User: The target is a pectinesterase inhibitor domain-containing protein from Rhynchospora.

Target sequence: MGSLRPLLYYVILLSYHPFSSFAVASNVDKVCQNMKSGHVTRKDCYSVINTDPRSHSADLHGIAIISADIAIKTATSLIPDVNKFFKASSDPNHQKARQKCLQACTDVIPKLNGAAESIKSKNYVQARNVFVEAFIVPKMCFDPTENYPPLWALIERFTTVVYVAIEVSDLVHG

Starting binder: MSVEEIIEEKVEKVKKKKKLTFKDIKKAVEEIKELLKKNGYKNKLDIDVIVFSVWLILMRAMAEG

This is the structural model for those sequences.
Amino acid sequence: MGSLRPLLYYVILLSYHPFSSFAVASNVDKVCQNMKSGHVTRKDCYSVINTDPRSHSADLHGIAIISADIAIKTATSLIPDVNKFFKASSDPNHQKARQKCLQACTDVIPKLNGAAESIKSKNYVQARNVFVEAFIVPKMCFDPTENYPPLWALIERFTTVVYVAIEVSDLVHG
Amino acid sequence: MSVEEIIEEKVEKVKKKKKLTFKDIKKAVEEIKELLKKNGYKNKLDIDVIVFSVWLILMRAMAEG
Repeated sequence: MGSLRPLLYYVILLSYHPFSSFAVASNVDKVCQNMKSGHVTRKDCYSVINTDPRSHSADLHGIAIISADIAIKTATSLIPDVNKFFKASSDPNHQKARQKCLQACTDVIPKLNGAAESIKSKNYVQARNVFVEAFIVPKMCFDPTENYPPLWALIERFTTVVYVAIEVSDLVHG
Repeated sequence: MSVEEIIEEKVEKVKKKKKLTFKDIKKAVEEIKELLKKNGYKNKLDIDVIVFSVWLILMRAMAEG
């Protein structure tokens, strides 16, 4: 009784796999399905990379370039978004944090451009190290031990994008 | 149990709180920071990356609850 069911199950699995086994996994799938456990989900990974339509036909090197481009774009847009947040605040402590935050966001952009150039030269380790530094830049916008929750949505988007860039750089480097 | 496993277990326990608050998150983050220091983490960047990642995870959990 029980010995026949494993054989039947095996045959059924073989019958159902041939068609789906020939589907070609995209390079976006290779990146996002290998996303390590952390604050960035596989769904987040797809939502980041898929914003650039070039990703649909890119090789892994191309996806690394795309991830850097998205990180640069996101960091650039963070400056006016941060200004809007602090402009709406009357808290004097927020004004002190504003200067540190804006300086950090401004300073990281040329570094991210350098990381993109490193990727083009296939120096993925150097690019990764820059992305790790960029990952903690939003810390300059607030102290996590103080209550600045209205910045959260802005920060989460940036950290998500940079985390993807870190993981792609690791994956492509191999 | 590795330090990483202890941190993951602590994060999961905090996420399960019925009414997760900012104060709960602040406390958990400080405890994890001290745990890292006790277990030989000396590099400020490494500590900051882990602590900030925990902060991001818990803030998302609070927003979704």

All structures and outcomes here are computational predictions rather than measurements.

Is predicted binding enhanced by the binder mutant V49F+F52M? V49 touches target F135, while F52 lies against target F135, I136, P138, F142 and T159.

Expert: Yes, predicted binding is enhanced, and this becomes the baseline. The binder shifts, with F49 spanning target V132, F135, Y163 and I166, and M52 meeting target F135, I136, P138 and K139. The new ring may cover this hydrophobic patch better than valine, though this mutant cannot separate the two changes.

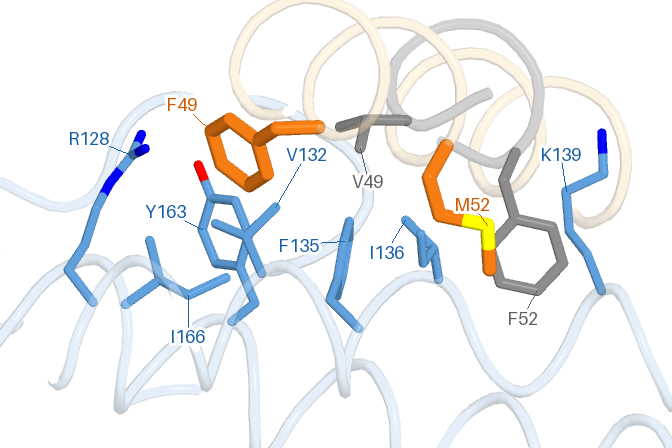
V49F+F52M near target V132, F135, I136 and I166, with old side chains gray, new ones orange and target residues blue. Dashes in these pictures mark polar contacts in a single prediction; the text follows the consensus of the predictions, so the two can differ.

User: Relative to the baseline, would L56P+R60N be expected to raise or lower binding? L56 contacts target H39, F135, W152 and T159; R60 hydrogen-bonds to the target's H39 backbone and forms a salt bridge with its E156.

Expert: Lower it sharply, most likely. No reliable bound arrangement emerges. Proline probably disrupts the binder's third helix, and asparagine cannot replace arginine's charge.

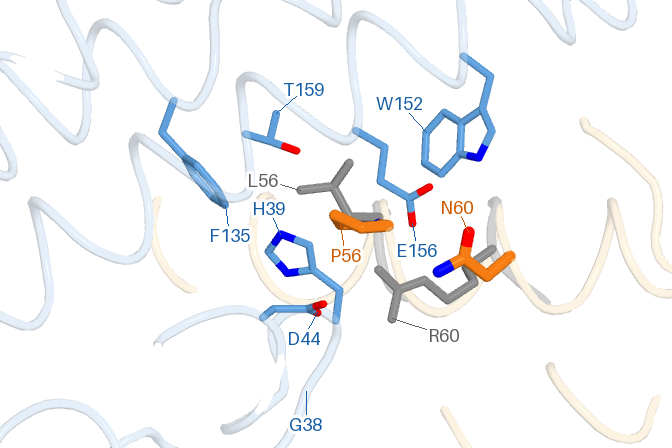
L56P+R60N laid onto the baseline's pose, near target H39, F135, W152 and E156.

User: I'm curious whether F22Y leaves the target bound more firmly in the predictions. F22, in the binder's second helix, rests on target P144.

Expert: Yes, more firmly as modelled, so it joins the baseline. Y22 rests on target F142 instead. Tyrosine may fit this spot better, although no hydrogen bond appears to explain the gain.

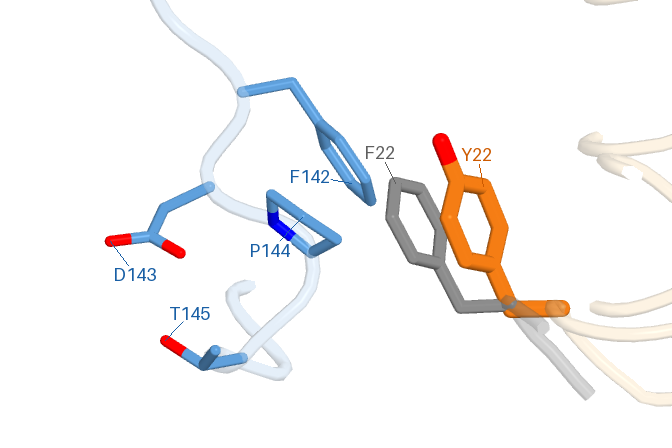
F22Y beside target F142 and P144.

User: I'm worried K27E+A63H might wreck binding. Should I be? Neither original residue consistently touches the target.

Expert: No, it is predicted to enhance binding, and both changes carry forward. H63 settles against target W152, while E27 makes no lasting contact. The ring-to-ring packing plausibly helps, but its contribution is not isolated.

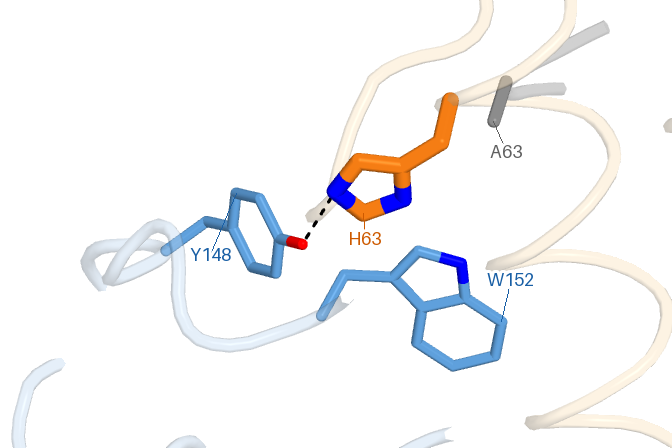
A63H beside target Y148 and W152.

User: Is predicted binding enhanced by S53P+R60I? S53 grazes target H39, F135 and Y163, and R60 holds the target's H39 backbone and E156.

Expert: No, it is predicted to be greatly diminished, with no dependable placement of the binder. Again a proline within a helix accompanies the loss of arginine's charge, and either could be responsible.

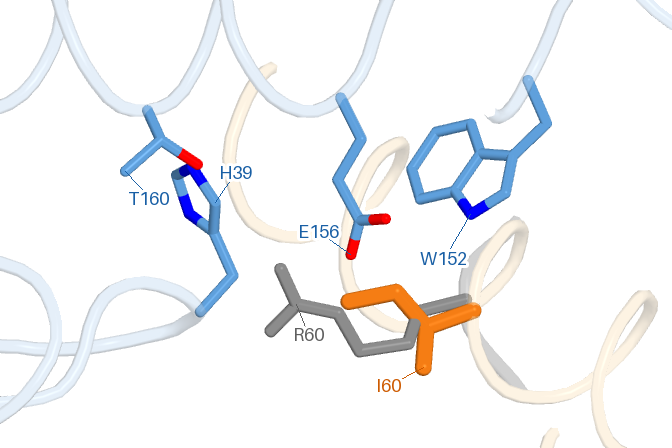
R60I laid onto the baseline's pose, near target H39, W152 and E156.

User: Would restoring phenylalanine with M52F be expected to raise or lower binding? M52 touches target F135, I136, P138 and K139.

Expert: Raise it, most likely, making this the baseline. F52 keeps those partners and adds target T159, while binder Y22 gains target N147 and P149. A rigid ring probably fills this largely nonpolar site better than flexible methionine. That also suggests V49F drove the earlier gain.

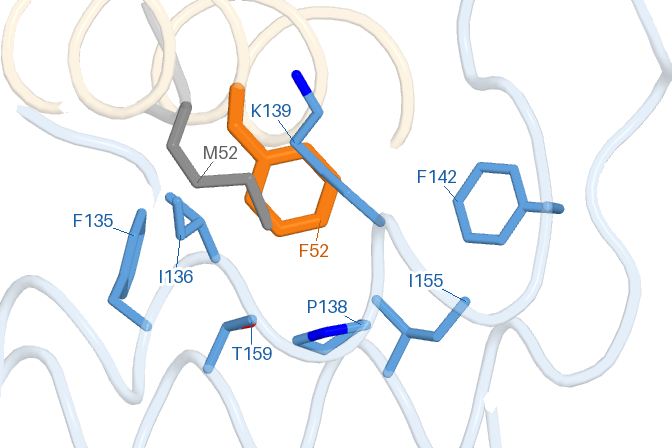
M52F among target F135, I136, P138, K139 and T159.

User: Does Y22F+I57K leave the target bound more firmly in the predictions? Y22 now lies along target N147, Y148 and P149, and I57 against target G38 and H39.

Expert: No, much less firmly, as modelled. F22 meets target E146 instead, and K57 only brushes target S37 and G38. Packing against two target loops seems to suffer, though the blame cannot be divided.

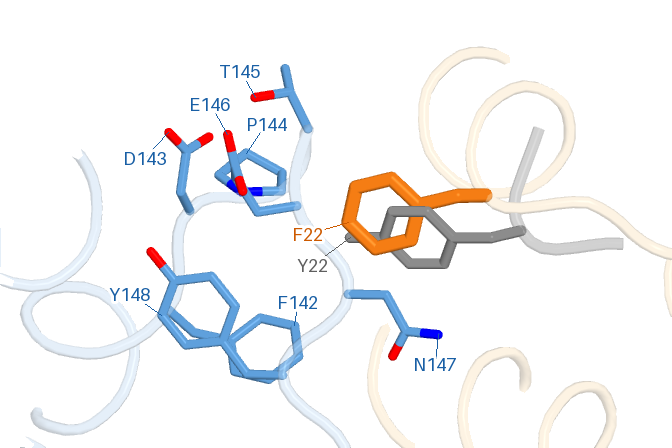
Y22F beside the target loop from F142 to Y148.

User: Should I worry that M59W+H63Y might wreck binding? M59 touches target P149 and W152; H63 touches target W152 and hydrogen-bonds to target Y148.

Expert: Yes, binding is predicted to worsen greatly. W59 contacts target F142 and W152, and Y63 contacts target P149, without the hydrogen bond. The larger rings may crowd this loop, since binder Y22 also loses target Y148 and P149.

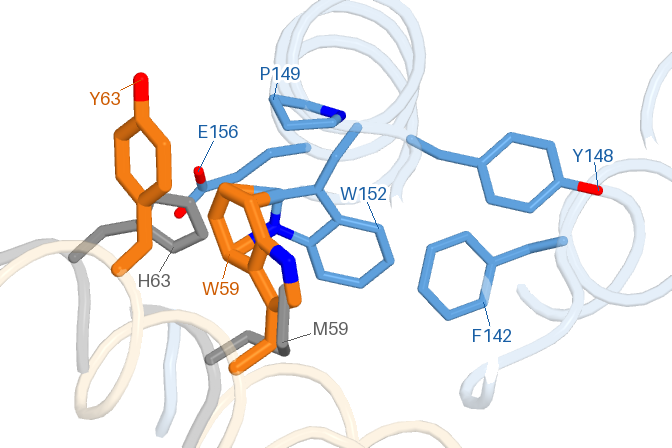
M59W+H63Y near target F142, Y148, P149 and W152.

User: Is computed binding enhanced by K26F+S53T? K26 only skims target P144 and E146, and S53 skims target F135.

Expert: No, computed binding is greatly diminished. F26 leans on target P144, and T53 lightly touches target H39, F135 and Y163. Meanwhile, binder Y22 loses target Y148 and P149, and binder L45 loses target I136, which may outweigh the added packing.

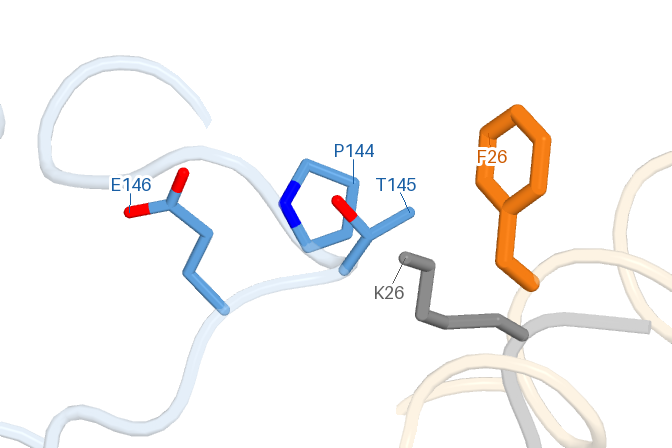
K26F beside target P144, T145 and E146.

User: Would K16G+G65Q be expected to raise or lower binding? K16 sits in the binder's first helix and G65 at its end, neither in sustained contact with the target.

Expert: Neither; predicted binding is about unchanged, and the baseline stays. The new residues also form no lasting target contacts, probably explaining the tolerance.

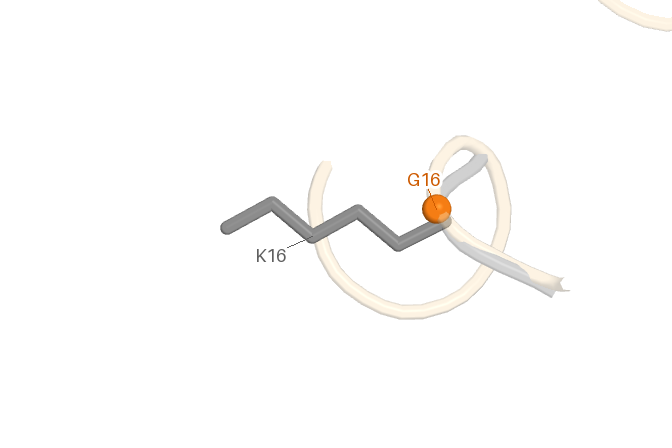
K16G, with no target residue close enough to draw.

User: I'd appreciate your insight on whether V29A+M62L gives firmer predicted binding. V29 has no regular target partner, while M62 rests against target Y148.

Expert: No, the modelled hold is far less firm. The binder shifts, L62 merely grazes target N147, and binder Y22 and W55 both lose target P149. Leucine may lack methionine's reach, or alanine may loosen the binder's own packing.

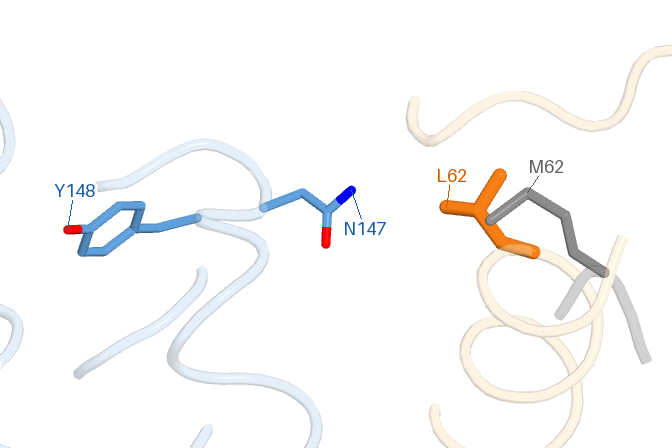
M62L near target N147 and Y148.

User: I'm worried S53T alone might wreck binding, though S53 hardly touches target F135. Should I be?

Expert: Yes, binding is predicted to worsen severely. T53 only brushes target H39, F135 and Y163, yet binder Y22 loses target Y148 and P149, and binder L45 loses target I136. Threonine's branching may disturb how the helix sits, but the local contacts don't explain so large a drop.

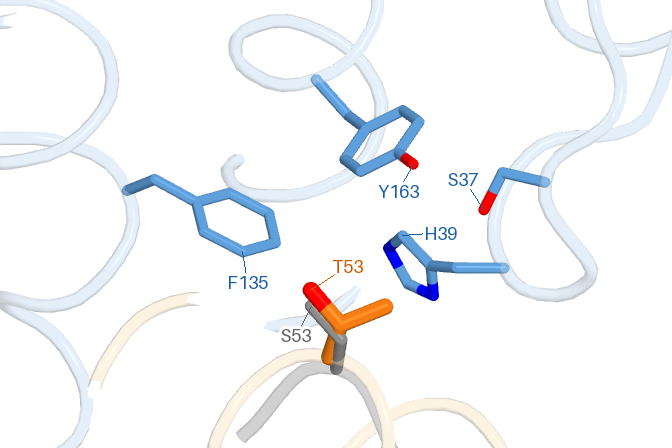
S53T near target S37, H39, F135 and Y163.

User: Is predicted binding enhanced by D48L+F49W? D48 touches target I136 and forms a salt bridge with target K139; F49 covers target V132, F135 and I166.

Expert: No, predicted binding is greatly diminished, and the binder's position becomes uncertain. Leucine cannot form the salt bridge, and tryptophan may be too bulky for the patch. Either could matter.

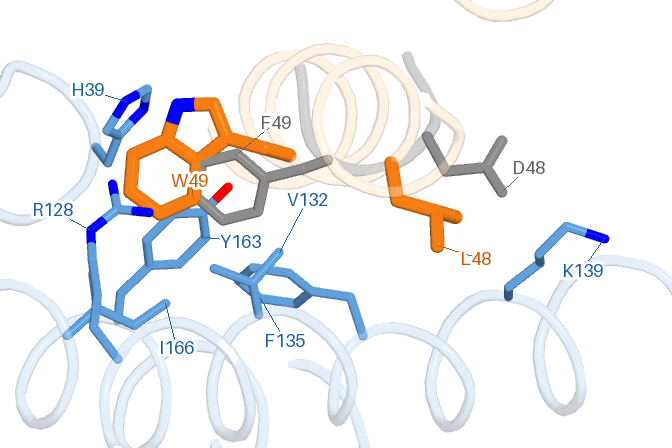
D48L+F49W near target V132, F135, K139 and I166.

User: Relative to the baseline, would E30N+R60Q be expected to raise or lower binding? E30 has no persistent target contact. R60 pairs with target D44 and E156 and hydrogen-bonds to the target's H39 backbone.

Expert: Lower it, most likely. N30 stays uninvolved. Q60 keeps the backbone bond and hydrogen-bonds to target E156, but both salt bridges disappear. This acidic site probably prefers a positive charge, although E30N could contribute.

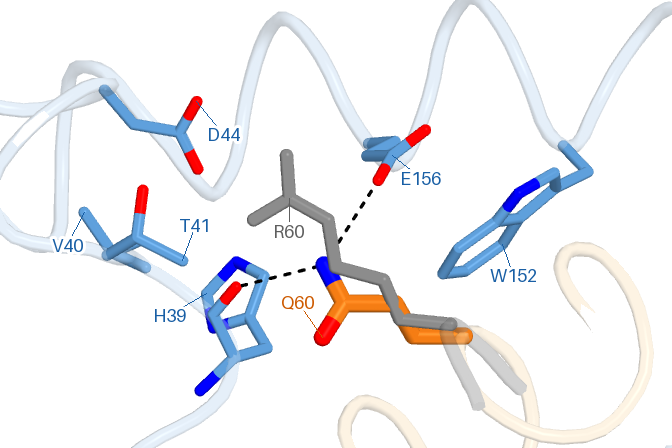
R60Q near target H39, D44 and E156.

User: I'm curious whether Y22R+I57V holds the target more firmly in the predictions. Y22 contacts target N147, Y148 and P149; I57 contacts target G38 and H39.

Expert: No, less firmly, as computed. V57 keeps both partners. R22 hydrogen-bonds to the backbone of target P144 and E146 and lies against target E146 and N147. Those bonds may not repay the lost aromatic packing, though the smaller valine could also cost something.

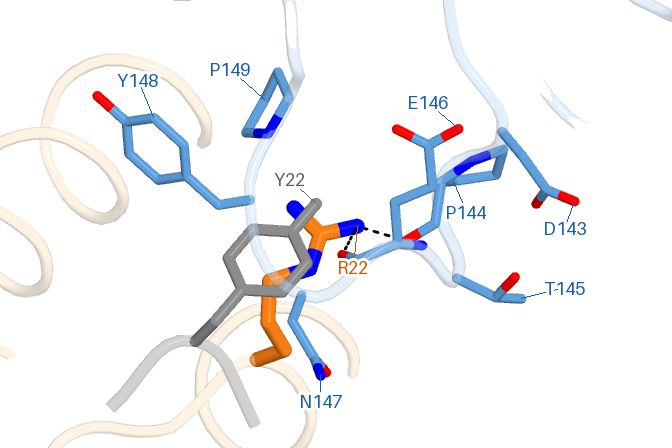
Y22R beside the target loop from D143 to P149.

User: Should I worry about K26F alone wrecking binding? K26 just grazes target P144 and E146.

Expert: Yes, binding is predicted to worsen greatly. F26 scarcely reaches target P144. Binder Y22 trades target Y148 and P149 for target E146 and a hydrogen bond to target N147, and binder L45 loses target I136. The ring seems to unsettle other contacts while adding little.

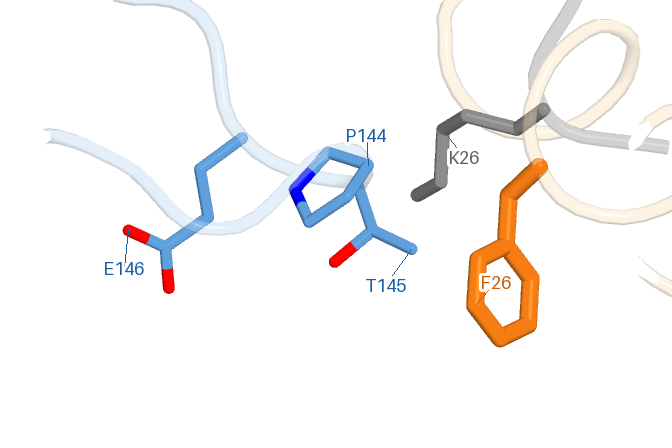
K26F near target P144, T145 and E146.

User: Which design comes out best, and what does this target want?

Expert: The best carries F22Y+K27E+V49F+A63H, with F52 restored, and is predicted to bind far better than the start, through a confidently modelled interface.

Final binder: MSVEEIIEEKVEKVKKKKKLTYKDIKEAVEEIKELLKKNGYKNKLDIDFIVFSVWLILMRAMHEG

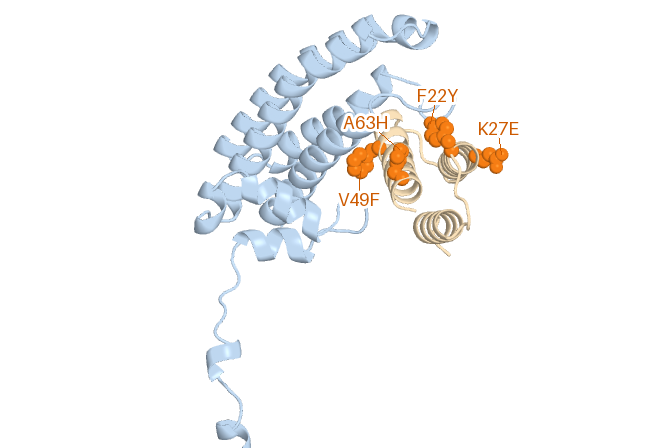
The final complex, with the target pale blue, the binder pale orange and side chains differing from the start as orange spheres.

The predictions favor a hydrophobic face on the binder's third helix. Its F49 and F52 cover the patch around target F135, with binder L45 alongside on target V132 and I136. Binder W55, L56 and M59 surround target W152, and binder I57 meets target G38 and H39. The target's N147 to P149 stretch suits tyrosine at binder position 22, supported by binder M62 and H63. Complementary charges flank this face: binder D48 for target K139, and binder R60 for target D44 and E156.

The predictions disfavor threonine at binder position 53 and phenylalanine at 26. Less certainly, because the changes come in pairs, they argue against prolines in the third helix, removing the charges at 48 and 60, and larger rings at 49, 59 and 63. Many weaker mutants pull binder Y22 off target Y148 and P149, so the predictions favor preserving that packing over adding contacts at its expense.